# Designing an antibody Fv against a polymerase nucleotidyl transferase domain

The target was a polymerase nucleotidyl transferase domain-containing protein from Pseudomonadota: MKPSLLLQSRKKEILAVFGKYPLICNPRVFGSVSRGDDTENSDIDLLVDAKTGTTLLDLGGLQEELQKLLGIKVDLLTPDDISAHFRDKVLTEAVAL

The starting Fv, with heavy (HC) and light (LC) chains each numbered sequentially: VH: QVQLVQSGGGVVQPGRSLKLSCLASGYTGDGLYLNWVKQRPGRGLEWIGRIDMNDGDTHYNQDFKDRFTISRDKSKNTLYLQMNSLRPEDTAVYYCARDSYTSIADWGQGTLVTVSS VL: DIQMTQSPSTLSASVGDRVTITCKASENVRRFLSWYQQKPGKAPKLLIYGFYRLQTGVPSRFSGSGSGTDFTLTISSLQPDDFATYYCGQDNSDPVTFGQGTKVEVK

Predicted complex (target, then binder):
């Protein structure tokens, strides 16, 4: 199943997982999924905002839970995790989950 | 899965030119920037530059800008490195590599260029 | 240009050893520090990105830590497959720059 279809079909479960991490908000998808050119082998690229107090364990834990839920590789990134070369492009193309 | 397949290397005399190719496949809208990286025998890695495969926007390490040109053919998903006025110190393995959003992640197999009299 | 200095240049170790390699940047590279493994005749392979994030398919015995200018790659229990040369690289600022490499060899 394409990641784009999987995200749509399991949206409520995904948002429930996010609810366990109150300092991490504003989930968006970018990359091939946001452009509509994902394939069955595509990864899921997620962009989030991390409020003050968010730890690396929070981000890593959320990423692991989403990977377990979806069965697909998930890269969970904040704007600060994106290199300057891509940051404006990613922020422009990102689409709310 | 991204795959980068390189070609175009060989043995050339000093002062000559050579054009390297890197065919990109399997990247599903991720990472539109491709890079060239040089590695001399027994030495570390030197970044040559990168190009946005979509619009051709190109950035160079100033050490290479005079003699090396990065270009692409978007319709063929192919990256090129044009190397001019070759010198013995240009003898190296040349890698193409794809930027992920966070780092240089996927690397081609490398192309050996030997510049000798 | 941001200079990346690795220590040590060469490290002799045995299977099962804990291996630590350090990388120091001449300027703050934020989190844009990666670690690569390279075996003779092969392309570099990404191990760690964002200084601490493990690339898919990389064994969990590899880990990264650090901040800003000082970074560490750790192999918790060295395996035969881990004898290789390791590079750090920064992609915070152009030009992209790499450390000089650390060769991990059989003791």
């Amino acid at each position: 199943m394409k990641p784009s279809l999987l995200l749509q079909s399991r949206k409520k479960e995904i948002l429930a997982v996010f609810g366990k991490y109150p300092l991490i908000c504003n989930p968006r998808v970018f990359g091939s999924v946001s452009r509509g050119d994902d394939t069955e082998n595509s990864d899921i690229d997620l962009l989030v905002d991390a409020k003050t107090g968010t730890t690396l364990l929070d981000l890593g834990g959320l990423q692991e839970e989403l990977q377990k839920l979806l069965g697909i590789k998930v890269d969970l990134l904040t704007p600060d995790d994106i290199s300057a070369h891509f940051r404006d492009k990613v922020l422009t193309e990102a689409v709310a989950l | 899965q991204v795959q980068l397949v390189q070609s175009g290397g060989g043995v050339v005399q000093p002062g000559r030119s050579l054009k390297l190719s890197c065919l990109a496949s399997g990247y599903t809208g991720d990472g539109l920037y491709l890079n060239w990286v040089k590695q001399r025998p027994g030495r570390g890695l030197e970044w040559i530059g990168r190009i946005d495969m979509n619009d051709g926007d190109t950035h160079y390490n100033q050490d290479f800008k005079d003699r090396f040109t990065i270009s692409r053919d978007k319709s063929k998903n192919t990256l090129y490195l044009q190397m001019n006025s070759l010198r013995p110190e240009d003898t190296a393995v040349y890698y193409c590599a794809r930027d992920s959003y966070t780092s240089i992640a996927d690397w081609g197999q490398g192309t050996l260029v030997t510049v000798s009299s | 240009d941001i200079q990346m200095t690795q220590s040590p240049s060469t490290l002799s170790a045995s299977v099962g050893d804990r291996v630590t390699i350090t990388c120091k940047a001449s300027e703050n590279v934020r989190r844009f520090l990666s670690w690569y493994q390279q075996k003779p005749g092969k392309a570099p392979k990404l191990l760690i990105y964002g200084f601490y994030r493990l690339q898919t398919g990389v064994p969990s015995r590899f880990s990264g830590s650090g901040s800003g200018t000082d970074f560490t790659l750790t192999i918790s229990s060295l395996q035969p497959d881990d004898f290789a040369t390791y590079y750090c690289g920064q992609d915070n600022s152009d030009p992209v720059t790499f450390g000089q490499g650390t060769k991990v060899e059989v003791k």

All structures and binding effects described here were computed, not measured.

## Step 1: HC Y101W, LC R53T and LC Q55E

This variant was predicted to lose much of its affinity. HC Y101 in CDR-H3 had rested against target F30, G31, F86 and V90. In CDR-L2, LC R53 had bonded to target Q63, D81 and the L76 backbone, while LC Q55 only grazed K73. The mutant could not be placed reliably, so the cause was unclear, and the starting design remained the parent sequence.

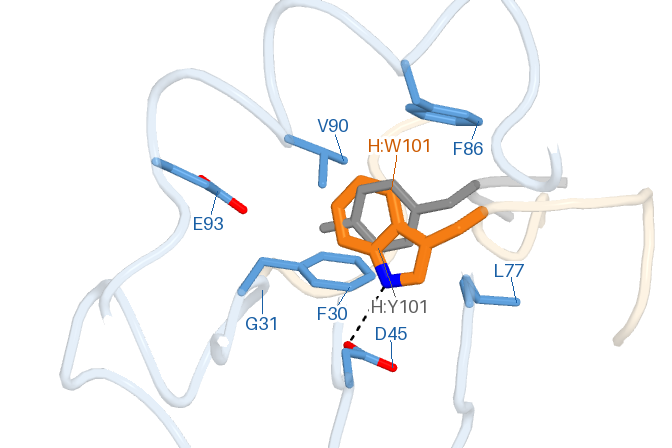
HC Y101W near target F30, F86 and V90, with the old side chain gray, the new one orange and target residues blue. Dashes in these pictures mark polar contacts in a single prediction; the text counts only contacts that most of the models share.

## Step 2: LC Y49H

Carrying LC Y49H, the modelled complex appeared about as stable as the parent's. The framework tyrosine had hydrogen-bonded to target D75, whereas the shorter histidine made no lasting contact. That bond seemed dispensable, but the mutation was not kept.

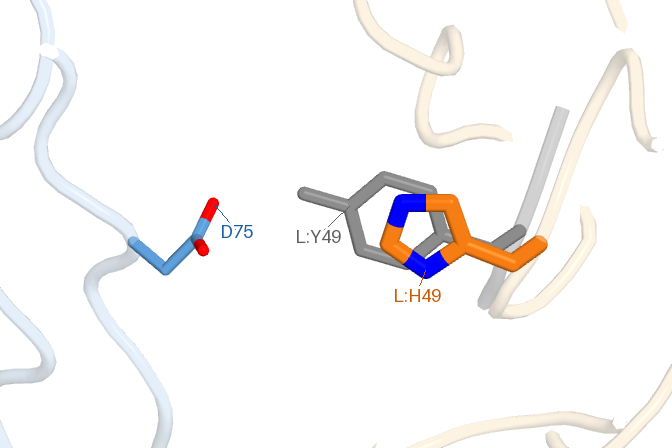
LC Y49H beside target D75.

## Step 3: HC L32Y, HC R50Y and LC F32L

With these mutations, predicted binding was enhanced, and all three entered the parent sequence. In CDR-H2, HC R50 had engaged target H85. The tyrosine gave up that hydrogen bond but lay against both H85 and F86, a plausible match of ring to rings.

LC L32 in CDR-L1 covered target D81, I82 and S83 as the phenylalanine had, and HC Y32 in CDR-H1 made no stable contact. Elsewhere, HC D55 paired with target K89 and LC D91 bonded to S83. No single mutation could be credited.

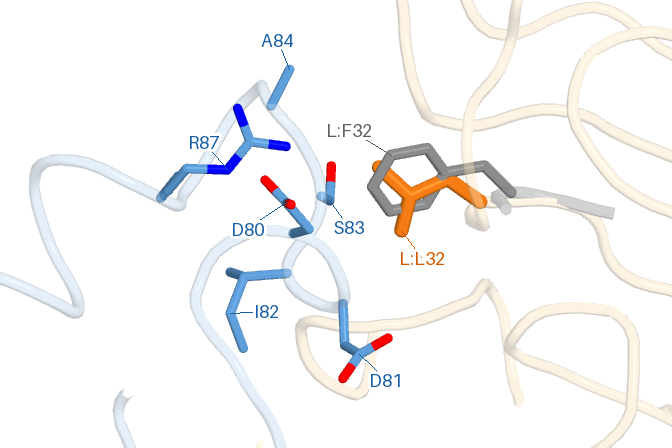
LC F32L beside target D81, I82 and S83.

## Step 4: HC Y33I and HC Y50R

Given this pair, the model expected diminished binding, and the parent sequence stood. HC Y33 in CDR-H1 had touched target F86 and hydrogen-bonded to K89, and HC Y50 had spanned H85 and F86. Both replacements leaned only on H85. Leaving F86 less covered may have mattered, as may the loss of hydrogen bonds from LC D91 to target S83 and H85.

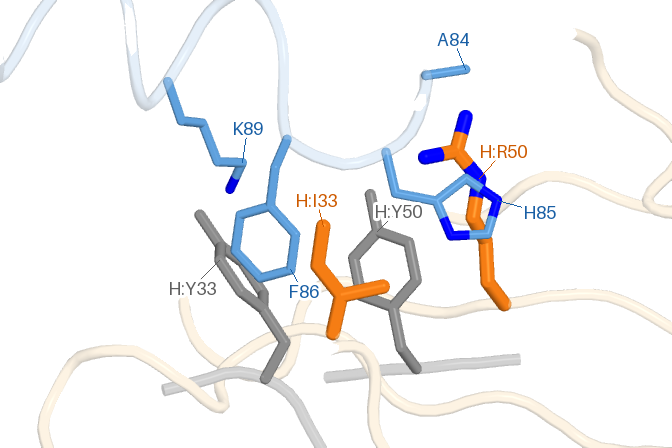
HC Y33I and HC Y50R near target H85, F86 and K89.

## Step 5: LC R53F

The LC R53F variant lost predicted affinity and was dropped. The arginine had formed salt bridges with target D75 and D81 and hydrogen bonds with Q63 and the L76 backbone. Phenylalanine offered only nonpolar contact with L56. This acidic patch apparently preferred a positive hydrogen-bond donor.

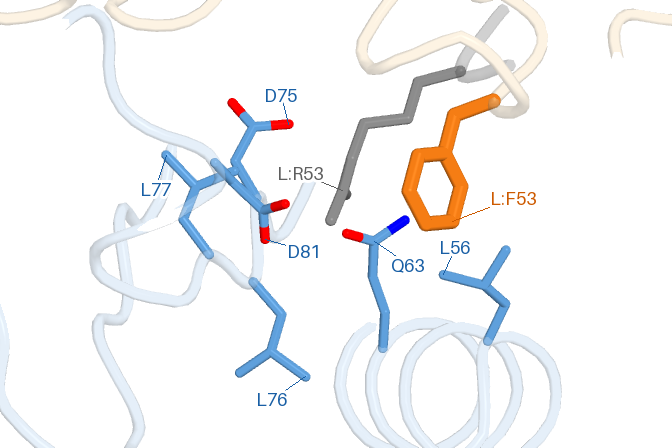
LC R53F among target L56, Q63, D75, L76 and D81.

## Step 6: HC Y33I and LC L32F

With this pair, the modelled complex appeared far less stable than the parent's, and neither mutation was kept. HC I33 touched target H85 and F86 but could not bond to K89. LC F32 met the same D81–S83 stretch as leucine, yet LC D91 lost its bond to target S83 and HC Y50 slipped off F86. The larger ring may have shifted the fit. As in step 4, LC R30 also came near the like-charged target R87.

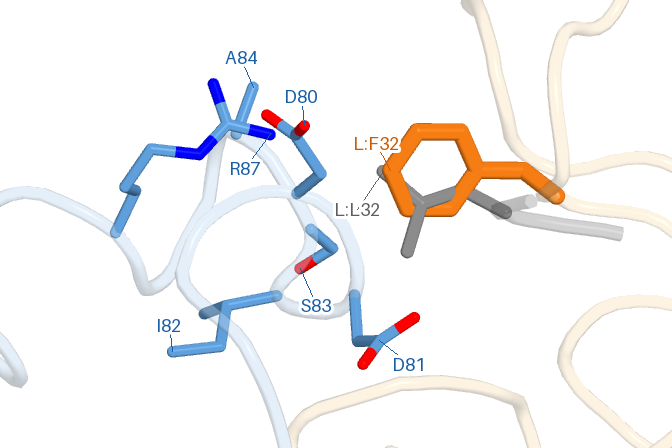
LC L32F beside target D81, I82 and S83.

## Step 7: LC N92I

Predicted binding was sharply diminished by LC N92I, which was discarded. Both side chains at this CDR-L3 position only brushed target A84 and R87, so direct contacts explained little. However, neighboring LC D91 lost its packing against target S83 and its backbone bond to A84, and HC Y50 left F86. The β-branched isoleucine may have distorted the loop.

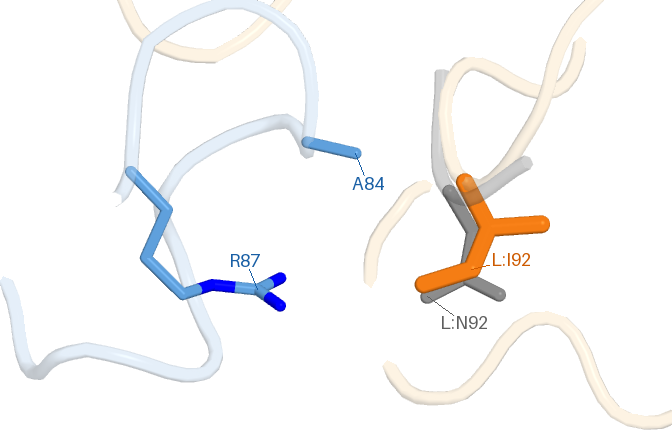
LC N92I near target A84 and R87.

## Step 8: HC Y50H and LC F51W

Given these mutations, the model expected weaker binding, so the parent sequence was unchanged. HC H50 hydrogen-bonded to target H85, but the smaller ring no longer reached F86. LC W51 in CDR-L2 simply kept the phenylalanine's contact with target L56. LC D91 again lost its bonds to S83 and H85, suggesting a poorer fit along that target loop.

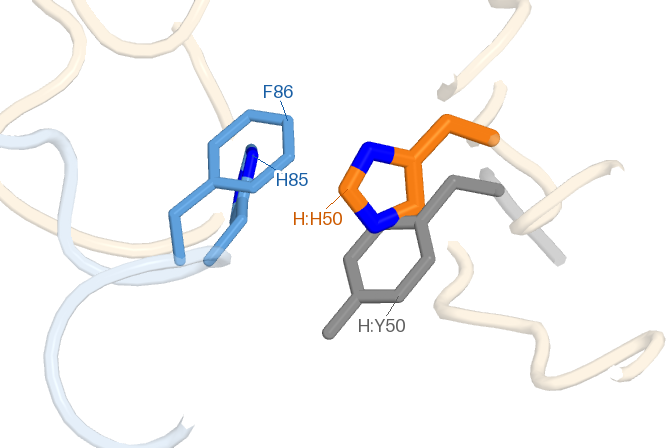
HC Y50H beside target H85 and F86.

## Step 9: HC Y33I and LC R30G

This variant gained predicted affinity and became the parent sequence. HC I33 kept the contact with target F86 while giving up the bond to K89. Neither arginine nor glycine at LC 30, in CDR-L1, held a lasting contact.

HC Y33I had accompanied losses in steps 4 and 6, both with LC R30 near target R87. Glycine may have removed that potential repulsion, and this time HC Y50 and LC L32 were both intact. Neither mutation was tested alone.

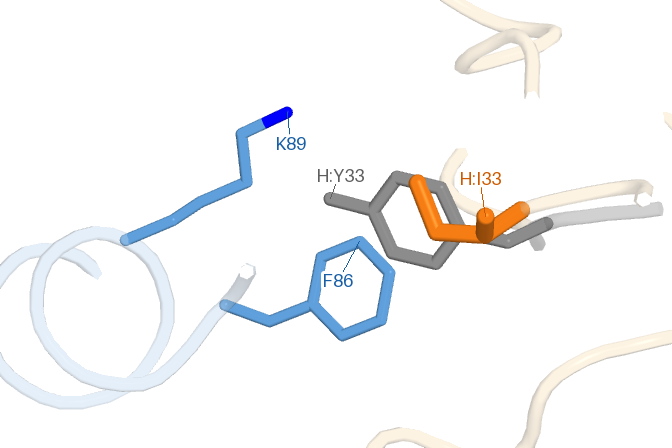
HC Y33I near target F86 and K89.

## Step 10: HC Y27L and HC Y50K

Carrying this pair, the modelled complex appeared much less stable than the parent's, and it was set aside. HC 27 in CDR-H1 had no persistent contact either way. HC K50 kept target H85 but lost F86, suggesting that a flexible chain replaced the ring poorly. LC D91 also lost its bond to target H85, and LC R53 its salt bridge to D75.

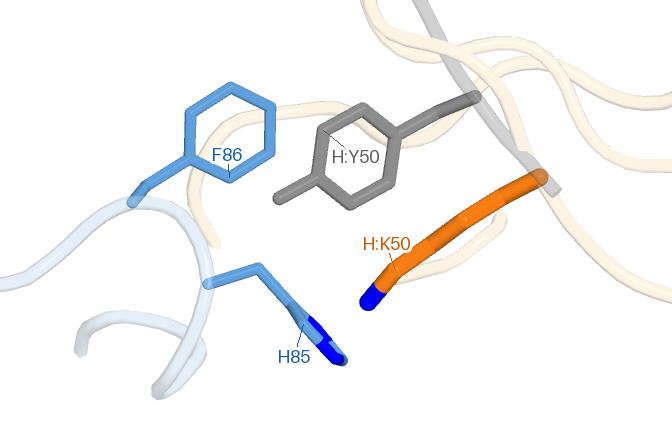
HC Y50K beside target H85 and F86.

## Step 11: HC Y32L and HC Y50R

With these two reversions, predicted binding was diminished, and the parent sequence held. HC L32 lost the tyrosine's faint touch on target R35. HC R50 reached both H85 and F86 and hydrogen-bonded to H85, so merely touching both rings was not enough. The cost may have lain elsewhere, as HC T102 left target L77 and LC D91 loosened from S83 and A84.

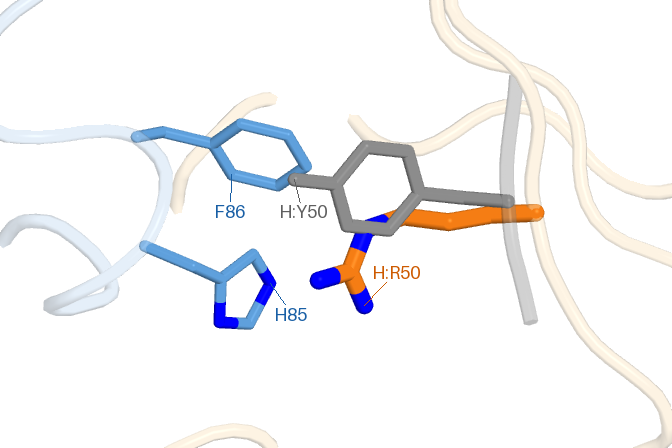
HC Y50R beside target H85 and F86.

## Step 12: HC Y27V and HC Y101I

Given this pair, the model expected greatly diminished binding, and neither was retained. HC 27 still had no stable contact. HC I101 kept the tyrosine's contacts with target F30, F86, V90 and the S83 backbone, and even added I82, so its contacts did not explain the drop. A branched side chain may have filled the site less well, and HC Y50 also lost target F86.

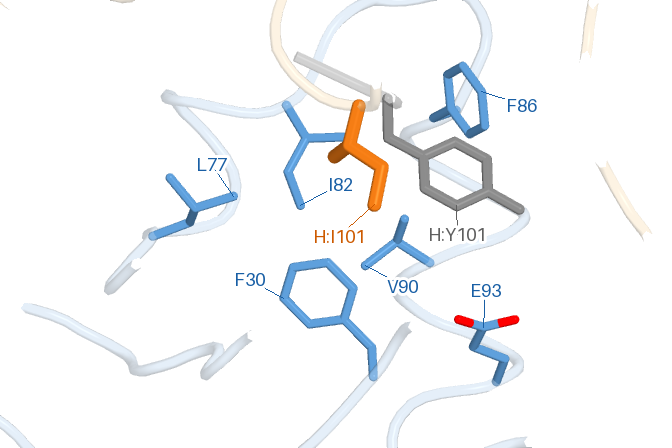
HC Y101I among target F30, I82, F86 and V90.

## Step 13: HC G31S

The HC G31S variant gained predicted affinity and became the parent sequence. The glycine in CDR-H1 had grazed target R35, and serine made no lasting contact, so the benefit was probably indirect. Serine is less flexible and may have steadied the loop. In this model, adjacent HC Y32 lay against target R35 and hydrogen-bonded to D37.

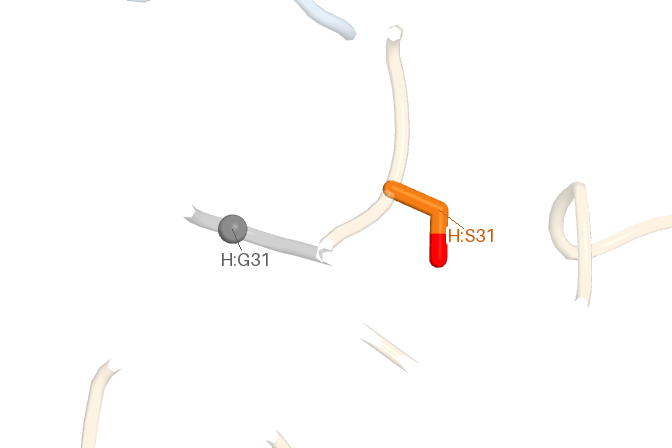
HC G31S, with the old binder laid onto the new pose and no target residue near enough to draw.

## Step 14: HC Y32S, HC Y101W and LC R31Y

With these mutations, the modelled complex appeared far less stable than the parent's, and none was kept. HC S32 lost target R35 and D37, and LC Y31 in CDR-L1 traded a salt bridge with D81 for glancing contacts. HC W101 preserved the tyrosine's contacts. The lost interactions offered the simpler explanation, although tryptophan had also featured in the loss at step 1.

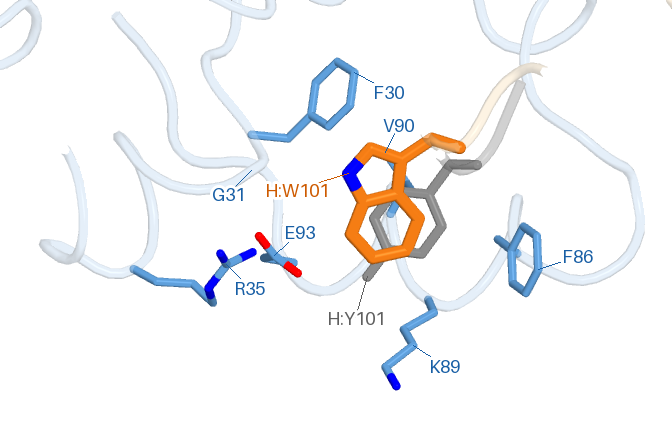
HC Y101W among target F30, F86 and V90.

## Step 15: HC D30Y and LC L32W

Predicted binding was severely diminished for this pair, which was discarded. HC D30 in CDR-H1 had hydrogen-bonded to the side chain and backbone of target S32, and LC L32 had fitted against D81–S83. No dependable structure emerged. Crowding at LC 32 would agree with step 6, but losing the S32 bonds could also have been responsible.

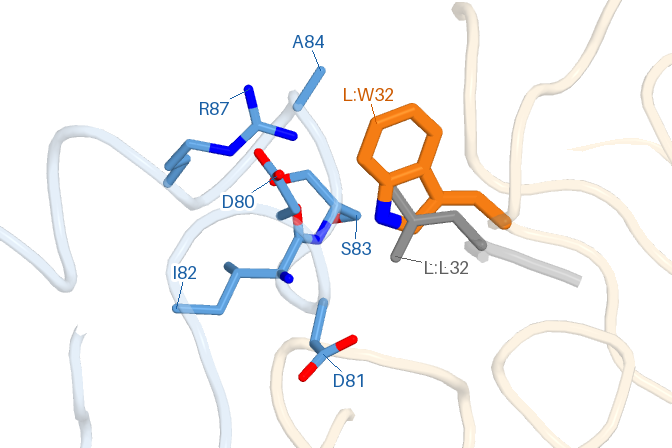
LC L32W beside target D81, I82 and S83.

## Step 16: HC D30K and LC R31H

Given these mutations, the model expected weaker binding, and the parent sequence stayed. HC K30 removed the like-charge pairing with target D45 but lost the bonds to S32, bonding instead to R35 through its backbone. LC H31 touched target D80 and replaced the D81 salt bridge with a hydrogen bond. These losses apparently outweighed any relief of repulsion.

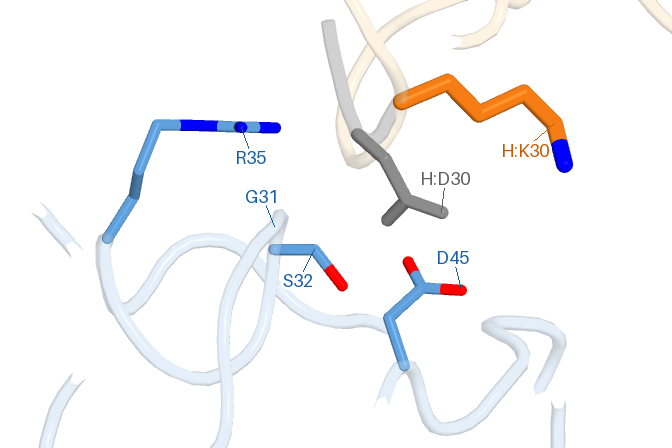
HC D30K near target S32, R35 and D45.

## The final design

The best design came from step 13 and carried HC G31S, L32Y, Y33I and R50Y with LC R30G and F32L. Its interface was modelled confidently, and it was predicted to bind far better than the starting Fv.

Its sequence was: VH: QVQLVQSGGGVVQPGRSLKLSCLASGYTGDSYILNWVKQRPGRGLEWIGYIDMNDGDTHYNQDFKDRFTISRDKSKNTLYLQMNSLRPEDTAVYYCARDSYTSIADWGQGTLVTVSS VL: DIQMTQSPSTLSASVGDRVTITCKASENVGRLLSWYQQKPGKAPKLLIYGFYRLQTGVPSRFSGSGSGTDFTLTISSLQPDDFATYYCGQDNSDPVTFGQGTKVEVK

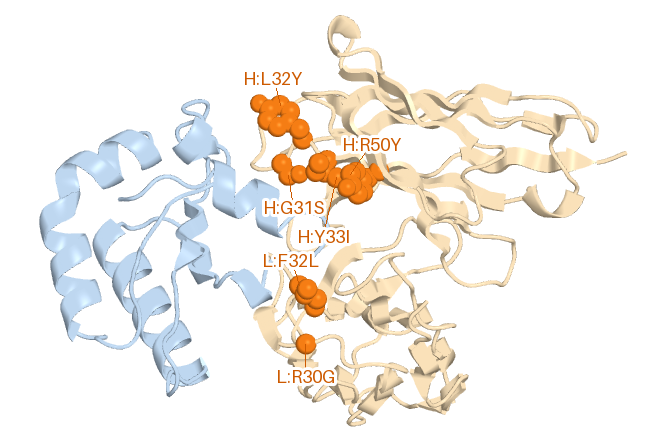
The final complex, with the target pale blue, the binder pale orange and the mutated side chains as orange spheres.

## What this target wants from a binder

The predictions favored close coverage of the target's S83–F86 loop: tyrosine at HC 50 across H85 and F86, and tyrosine at HC 101 against F30, F86 and V90. Isoleucine sufficed at HC 33, and the best design had leucine at LC 32. Every variant replacing HC Y50, HC Y101 or LC L32 fared worse, though always alongside other mutations.

Among polar contacts, they favored arginine at LC 53, and probably LC 31, facing the target's acidic D75 and D81 patch. They also favored LC D91 bonded to target S83, A84 and H85, and in CDR-H1, HC D30 at target S32 and HC Y32 at R35 and D37, supported by HC S31.

The predictions argued against phenylalanine at LC 53, isoleucine at LC 92 and, less firmly, large rings at LC 32 or positive charge near target R87.